# Fitting a nanobody to a phage tail assembly protein

How can one binder satisfy a surface where oily side chains, charged groups and exposed backbone lie close together? That is the problem at this site on a phage tail assembly protein from Bradyrhizobium. Covering nonpolar surface is generally favorable, but a polar group stripped of water needs a new partner. Every structure and binding effect described here is predicted by computation, not measured.

The target sequence, possibly a single domain of the protein: MADGENLNGTAAEPKPAAAPDDKIRITLDKQVVAHGEKISELVFREPTGADIEAAGVPATIDFSVDPPRIAFNQREMSAMMVQLAGVPPSTIKNLSSQDWINAAWRLSRFFVPRLTI

The starting nanobody (VHH): EVQLVESGGGVVQPGGSLRLSCAASGFTLDLTNMYWYRQAAGIERELIARISYRGATSYVDSVKGRFTISRDNSENTMYLQMNSLRAEDTGLYYCAKYGWDYDDPRFVLIWGQGTLVTVSS

In silico complex, binder last:
């Protein structure tokens, strides 16, 4: 099984290669360990319906405040990160708070309606 | 592209009525909170009315009882019914919503071009 650093060709169903900017890449402020190696980047593929079935819908917009905010379900978001990056859960658990929040914000585009152009 | 187009402004006498429209495109109007602002010459825009995505309304004190915000979701259009107009209601009226960029996580207000309301005898 390939590790989560942008490797394809695992035993899982292959996904066609996307253009270079189709994946979400997060440069980490603090290195973490994935599959025994230190990494400074998380790379997330686009989720499918199966990912939502497995992890849930990890982000919503909270319009009860002004300006609105994105509200995360933290457990579902971490599970989604594990699935989309192909890293062990410990990798996500060991992210700095700022790295976790930045990744969650970037992933929110897949789960909330577009409210901009 | 998100667009907001205000219309319905004009010249009206004190005590008169006017209905403003805000035609929305590029988003579904009842999935977000919507706002009416106004700007008199030489001062900052002020919030005057709000309708939440669930339809709850609120108003600043200066317009309560005279102005009514509403929407027609089938037309994707918001309205401001203005009654008992006063000279101090003269100004440029804008509809607005919050937007954001997924790559720049800031909420900012998106505005239309405005529609002019003039209350004069």
């Amino acid at each position: 099984m390939a590790d989560g650093e942008n490797l394809n060709g695992t035993a899982a169903e292959p996904k066609p290669a996307a253009a270079p900017d189709d994946k979400i890449r997060i440069t980490l402020d603090k290195q973490v360990v994935a599959h025994g190696e230190k990494i400074s980047e998380l790379v997330f593929r686009e989720p499918t319906g199966a990912d939502i079935e497995a992890a849930g819908v990890p982000a919503t917009i909270d319009f009860s405040v002004d300006p609105p905010r994105i509200a995360f379900n933290q457990r579902e978001m971490s599970a989604m990160m594990v699935q989309l990056a192909g890293v062990p859960p410990s990798t996500i658990k060991n992210l700095s708070s700022q790295d976790w929040i930045n990744a969650a914000w970037r992933l929110s585009r897949f789960f909330v309606p577009r409210l901009t152009i | 592209e998100v667009q907001l187009v205000e219309s319905g402004g004009g010249v009206v006498q004190p005590g008169g009525s006017l209905r403003l429209s805000c035609a929305a495109s590029g988003f579904t109007l009842d999935l977000t909170n919507m706002y009416w602002y106004r700007q008199a010459a030489g001062i900052e825009r002020e919030l005057i009315a709000r309708i939440s995505y669930r339809g709850a309304t609120s108003y600043v004190d200066s317009v309560k009882g005279r102005f009514t915000i509403s929407r027609d979701n089938s037309e994707n259009t918001m309205y401001l019914q203005m009654n008992s107009l006063r000279a101090e209601d003269t100004g440029l009226y804008y509809c607005a919503k919050y937007g954001w960029d997924y790559d720049d996580p800031r909420f900012v207000l998106i505005w239309g071009q405005g529609t002019l309301v003039t209350v004069s005898s």

Residues are numbered sequentially along each chain, not by an antibody scheme. Each variant makes one substitution in the incumbent, the leading binder at that point.

## CDR2 and CDR3 at the target surface

What happens with glycine in place of Tyr53, in the binder's CDR2?

Result: The variant is inferior by the score, so the starting design stays. Glycine removes the whole side chain, but neither design can be placed reliably on the target, so no lost contact can be blamed.

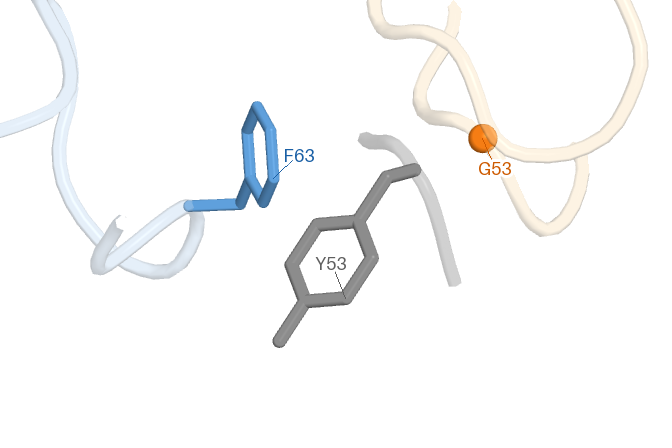
Glycine in place of Tyr53 near target Phe63, with old side chains gray, new ones orange and target residues blue in the close-ups. Each close-up shows one of several predicted models, with close polar atoms joined by dashes; the text goes by what most predictions agree on, which may be fewer bonds.

How does histidine fare in place of Arg50, also in CDR2?

Result: It is predicted to weaken binding, and arginine remains. Histidine is shorter and usually neutral, so reach or charge may matter, though both binding arrangements are uncertain.

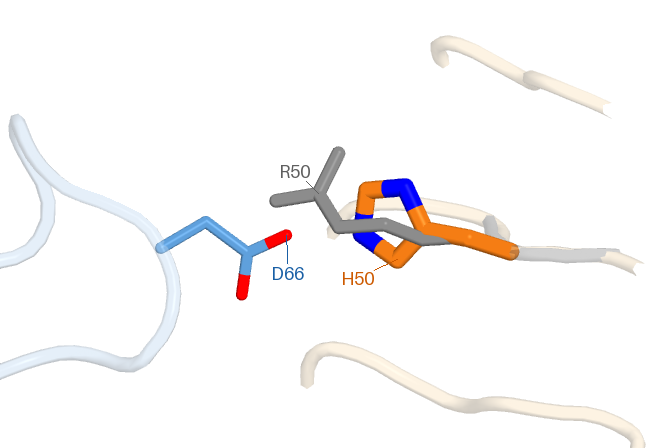
Histidine in place of Arg50 near target Asp66, with the old binder laid onto the new pose.

In CDR3, what about phenylalanine in place of Tyr98?

Result: The modelled interaction gets weaker, and tyrosine is kept. Only a hydroxyl is removed, but without a dependable complex its role is unclear.

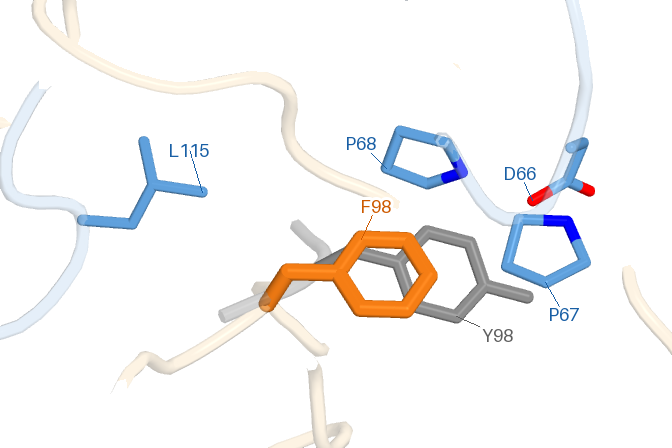
Phenylalanine in place of Tyr98, with target Asp66, Pro67, Pro68 and Leu115.

What follows from valine in place of Trp100, further along CDR3?

Result: The modelled interface improves, and this variant becomes the incumbent. Unlike its predecessor, it has a credible position on the target. Val100 rests against target Trp105 and Leu115 and makes a backbone-to-backbone hydrogen bond with the latter. A compact nonpolar side chain may let the loop approach where tryptophan is too bulky.

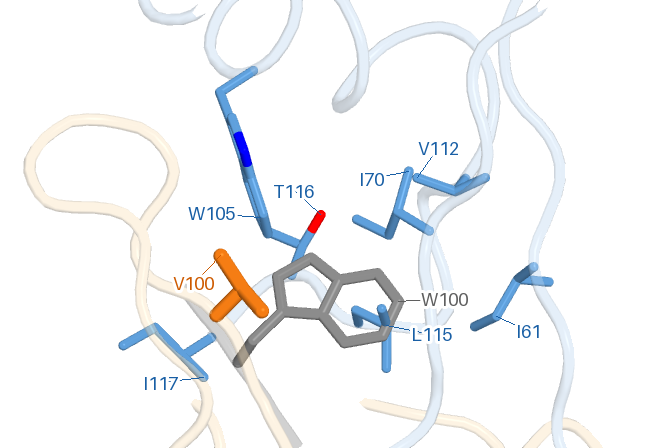
Valine in place of Trp100, with target residues including Trp105, Leu115 and Ile117.

How does CDR3 respond to histidine in place of Tyr102?

Result: This variant is expected to be a weaker binder and is set aside. Tyrosine touches target Ser108, Arg109, Val112, Leu115 and Thr116 and hydrogen-bonds to the Val112 backbone. Of these partners, histidine keeps only Arg109. Binder contacts also rearrange around target Asp66, Pro67 and Arg69, apparently without making up for the smaller, more polar ring.

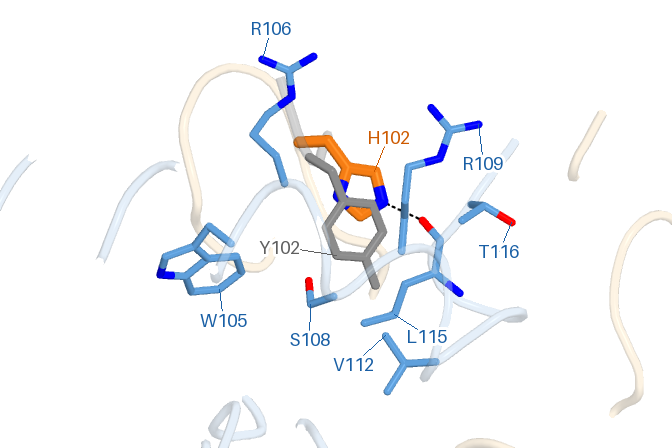
Histidine in place of Tyr102, with target residues including Ser108, Arg109 and Val112.

Back in CDR2, what does leucine do in place of Tyr53?

Result: Predicted binding is about the same, so the incumbent stays. Tyrosine meets target Phe63 and Arg114, whereas leucine meets Ser64. The binder resettles: among other changes, its Val100 loses the backbone bond to target Leu115 while its Asn33 gains a hydrogen bond to target Asp66. Gains and losses may cancel.

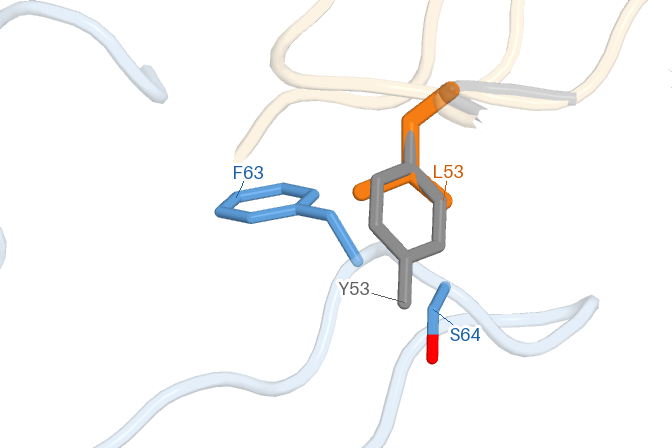
Leucine in place of Tyr53 near target Phe63 and Ser64, with the old binder laid onto the new pose.

## CDR3 along the target's loops and helices

What is the effect of aspartate in place of the binder's Phe107?

Result: The modelled interface deteriorates sharply, and phenylalanine stays. Its ring lies against target Pro67, Pro68, Trp105 and Leu115, whereas the variant has no reliable placement. A carboxylate is probably costly to bury among such nonpolar neighbors.

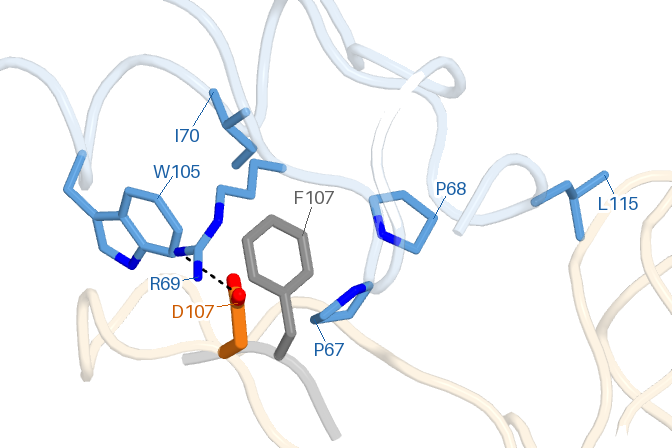
Aspartate in place of Phe107, with target residues including Pro67, Pro68 and Trp105.

And aspartate in place of the binder's Tyr102?

Result: This substitution is predicted to weaken binding greatly and is dropped. Tyrosine's broad contact around target Arg109 and Val112 gives way to an uncertain complex. Even with an arginine nearby, a short acid seems unable to replace the ring.

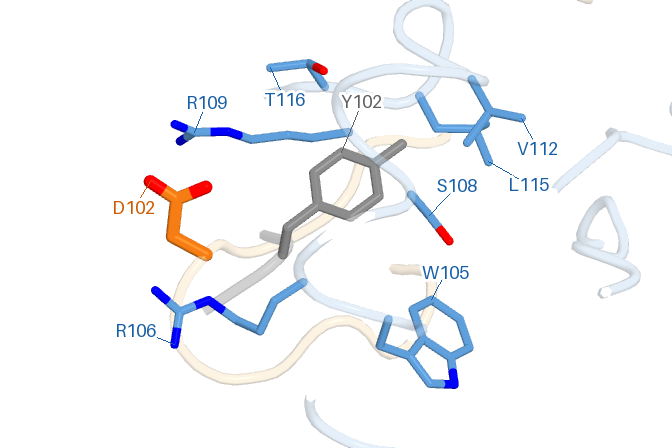
Aspartate in place of Tyr102, overlaid on the incumbent's pose near target Arg106, Arg109 and Val112.

How does arginine fare in place of the binder's Tyr98?

Result: The variant is far inferior by the score, leaving the incumbent unchanged. Tyrosine covers target Asp66, Pro67 and Pro68, while arginine yields no trustworthy arrangement. Aromatic faces often sit well against proline rings, which may matter more here than a possible charge pair.

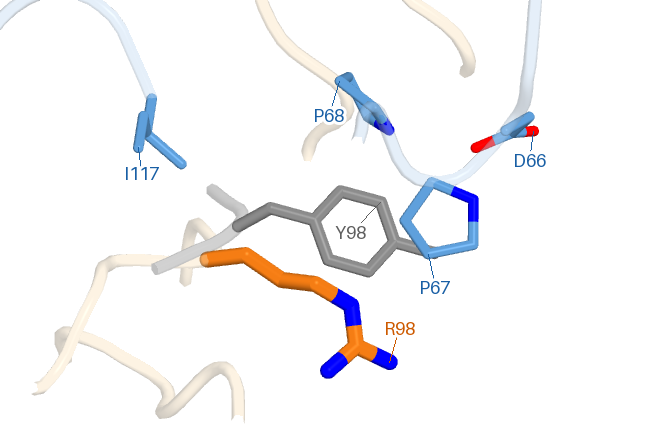
Arginine in place of Tyr98, with target Asp66, Pro67, Pro68 and Ile117.

What happens with threonine in place of the binder's Val100?

Result: The modelled interaction gets much weaker, so valine is retained. Threonine has nearly the same shape but trades a methyl for a hydroxyl, and the binder's position becomes uncertain. Valine's partners, target Trp105 and Leu115, probably offer that hydroxyl little to replace water.

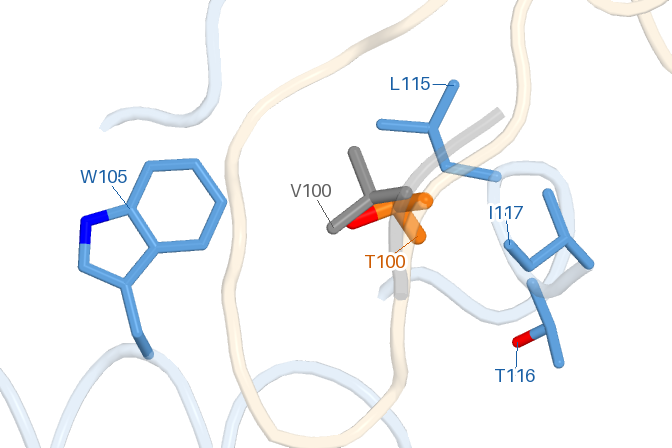
Threonine in place of Val100, overlaid on the incumbent's pose near target Trp105 and Leu115.

What about asparagine in place of the binder's Tyr102?

Result: A much weaker binder is expected, and tyrosine stays. No dependable complex replaces the one in which the ring meets target Arg109, Val112 and their neighbors. Since asparagine is neutral, lost ring surface, more than charge, may also explain the aspartate outcome.

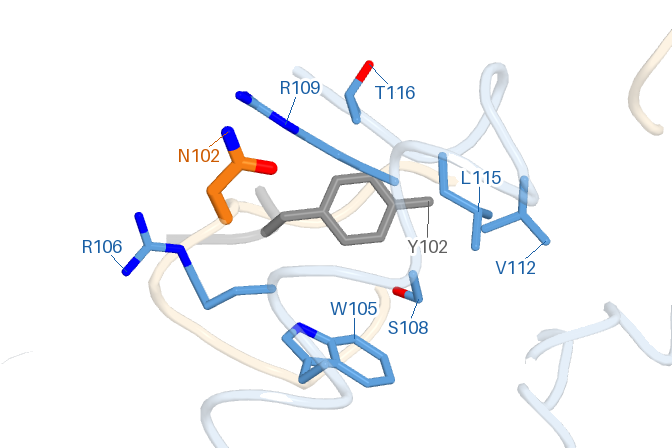
Asparagine in place of Tyr102, with target residues including Arg109, Val112 and Leu115.

What does glutamine do in place of the binder's Gly99?

Result: The modelled interface deteriorates, and glycine is kept. Glycine only grazes target Leu115 and Ile117, and glutamine finds no lasting partner. The binder moves, gaining contacts with target Trp105 and Arg69, but its Val100 loses hold of target Leu115 and its Tyr98 leaves target Asp66. A side chain here may disturb the loop's shape.

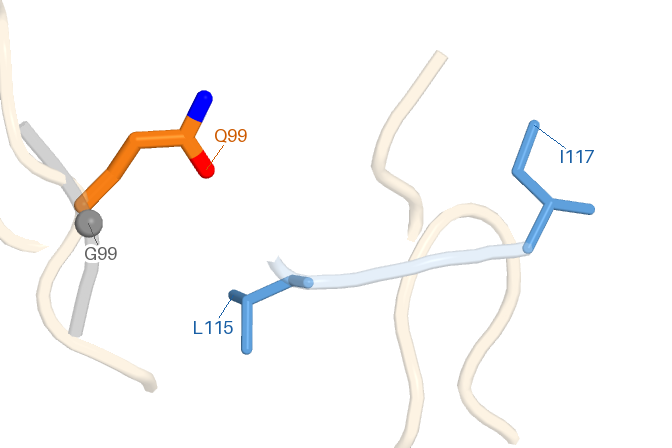
Glutamine in place of Gly99, with target Leu115 and Ile117.

How does valine perform in place of the binder's Tyr98?

Result: Binding is predicted to weaken greatly, so the incumbent stands. The variant cannot be positioned with confidence. Valine is nonpolar but probably too short to cover target Asp66, Pro67 and Pro68 as tyrosine does.

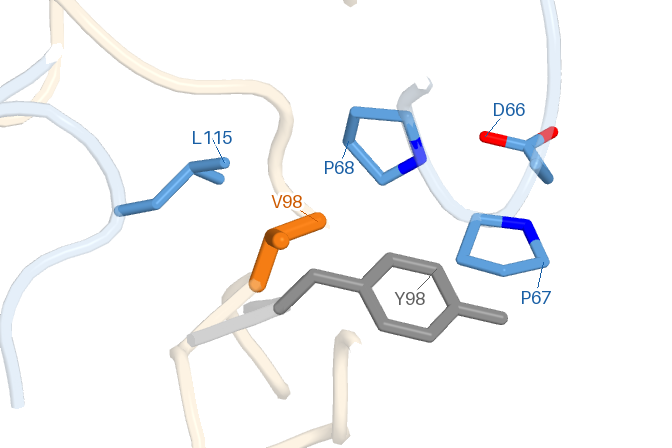
Valine in place of Tyr98, overlaid on the incumbent's pose near target Asp66, Pro67 and Pro68.

## CDR2 beside target Asp66

What follows from isoleucine in place of the binder's Arg50?

Result: By the score this variant is far inferior, and arginine remains. Arg50 forms a salt bridge with target Asp66 and a hydrogen bond to the backbone of target Phe63. Isoleucine's side chain can make neither, and no convincing complex emerges. Together with the histidine variant, this suggests a need for a long, positive side chain.

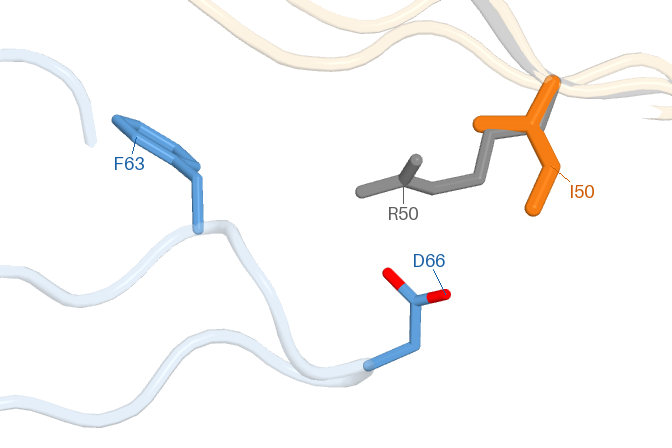
Isoleucine in place of Arg50, overlaid on the incumbent's pose near target Phe63 and Asp66.

## CDR3 and the helix around target Trp105

What is the effect of phenylalanine in place of the binder's Pro105?

Result: The modelled interaction gets stronger, and Phe105 joins Val100 in the incumbent. Proline touches only target Trp105, while phenylalanine also reaches target Asn102 and Arg106. Elsewhere, contacts with target Asp66 reshuffle, binder Phe107 gains target Ile61, and binder Tyr102 loses its hydrogen bond and its contact with target Leu115. Wider coverage of the helix plausibly outweighs the losses.

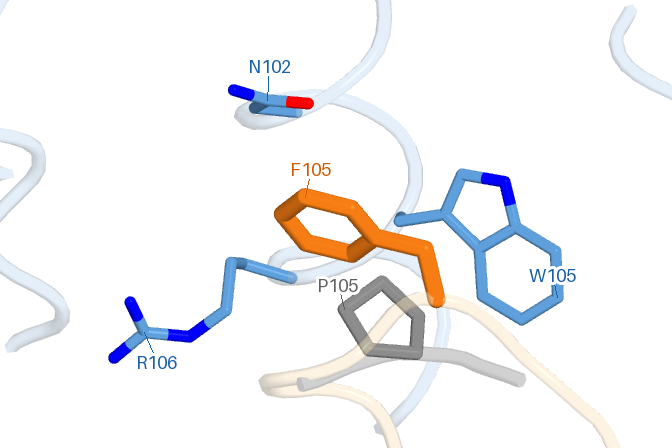
Phenylalanine in place of Pro105, with target Asn102, Trp105 and Arg106.

What happens with phenylalanine in place of the binder's Tyr102?

Result: The substitution is predicted to strengthen binding and is carried forward. The ring keeps target Ser108, Arg109 and Val112, leaves Trp105, and gains Ile70 and Ile117. With tyrosine's hydrogen bond already gone, shedding the hydroxyl may suit these oily neighbors. Binder Thr28 and Lys97 gain hydrogen bonds to the target backbone and binder Leu31 meets target Thr116, although binder Val100 parts from target Trp105.

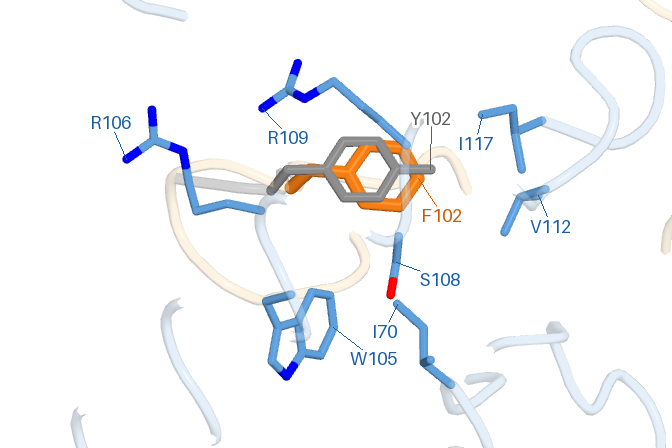
Phenylalanine in place of Tyr102, with target residues including Ile70, Val112 and Ile117.

## CDR1 and CDR2 around target Phe63

How does arginine fare in place of Tyr53, in CDR2?

Result: The modelled interaction holds about level, and tyrosine stays. Both residues lean on target Phe63. Since leucine is also tolerated and glycine is inferior, some bulk may matter more than its exact chemistry.

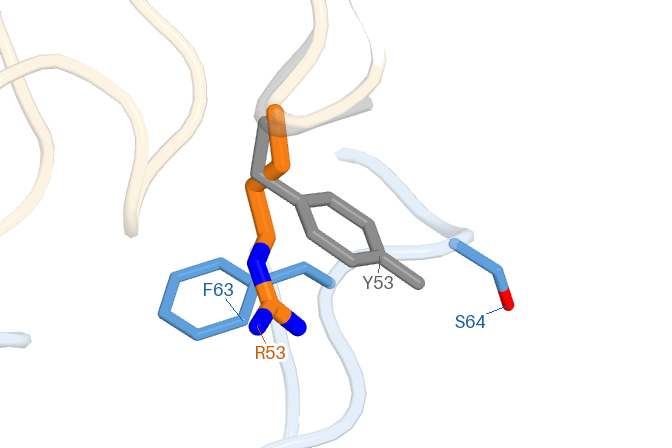
Arginine in place of Tyr53, with target Phe63 and Ser64.

What does valine do in place of Thr32, in CDR1?

Result: The variant is comparable by the score, so threonine is kept. Both touch target Phe63, and valine adds target Thr116. The contacts do not explain why this brings no clear gain.

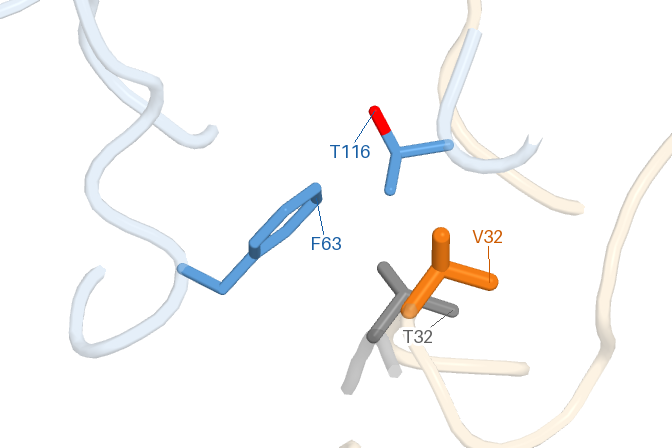
Valine in place of Thr32, with target Phe63 and Thr116.

## The whole interface

The best design carries valine in place of Trp100, phenylalanine in place of Tyr102 and phenylalanine in place of Pro105. It is far superior to the start by the score, though confidence in its predicted interface is moderate.

Its sequence: EVQLVESGGGVVQPGGSLRLSCAASGFTLDLTNMYWYRQAAGIERELIARISYRGATSYVDSVKGRFTISRDNSENTMYLQMNSLRAEDTGLYYCAKYGVDFDDFRFVLIWGQGTLVTVSS

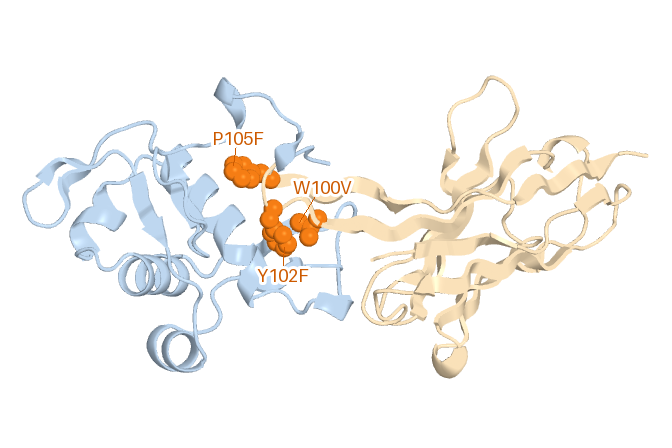
The final complex, with the target pale blue, the binder pale orange and side chains that differ from the start as orange spheres.

The predictions favor an interface carried largely by nonpolar and aromatic side chains in CDR3. Compact Val100 meets target Ile117, and Phe102 lies among target Ile70, Val112 and Ile117. Binder Phe105 and Phe107 both meet target Trp105, while binder Tyr98 covers target Pro67 and Pro68.

Charge pairs accompany this patch. Binder Arg50 is preferred opposite target Asp66, and binder Asp103 bridges to target Arg106 and Arg109, though no variant tests it. Binder positions 32 and 53, beside target Phe63, appear more permissive.

The predictions argue against small polar or charged replacements for the CDR3 rings, and against replacing Tyr98 even with phenylalanine or valine. They also disfavor great bulk or a hydroxyl at binder position 100, glutamine at 99, glycine at 53, and giving up the long, positive side chain at 50.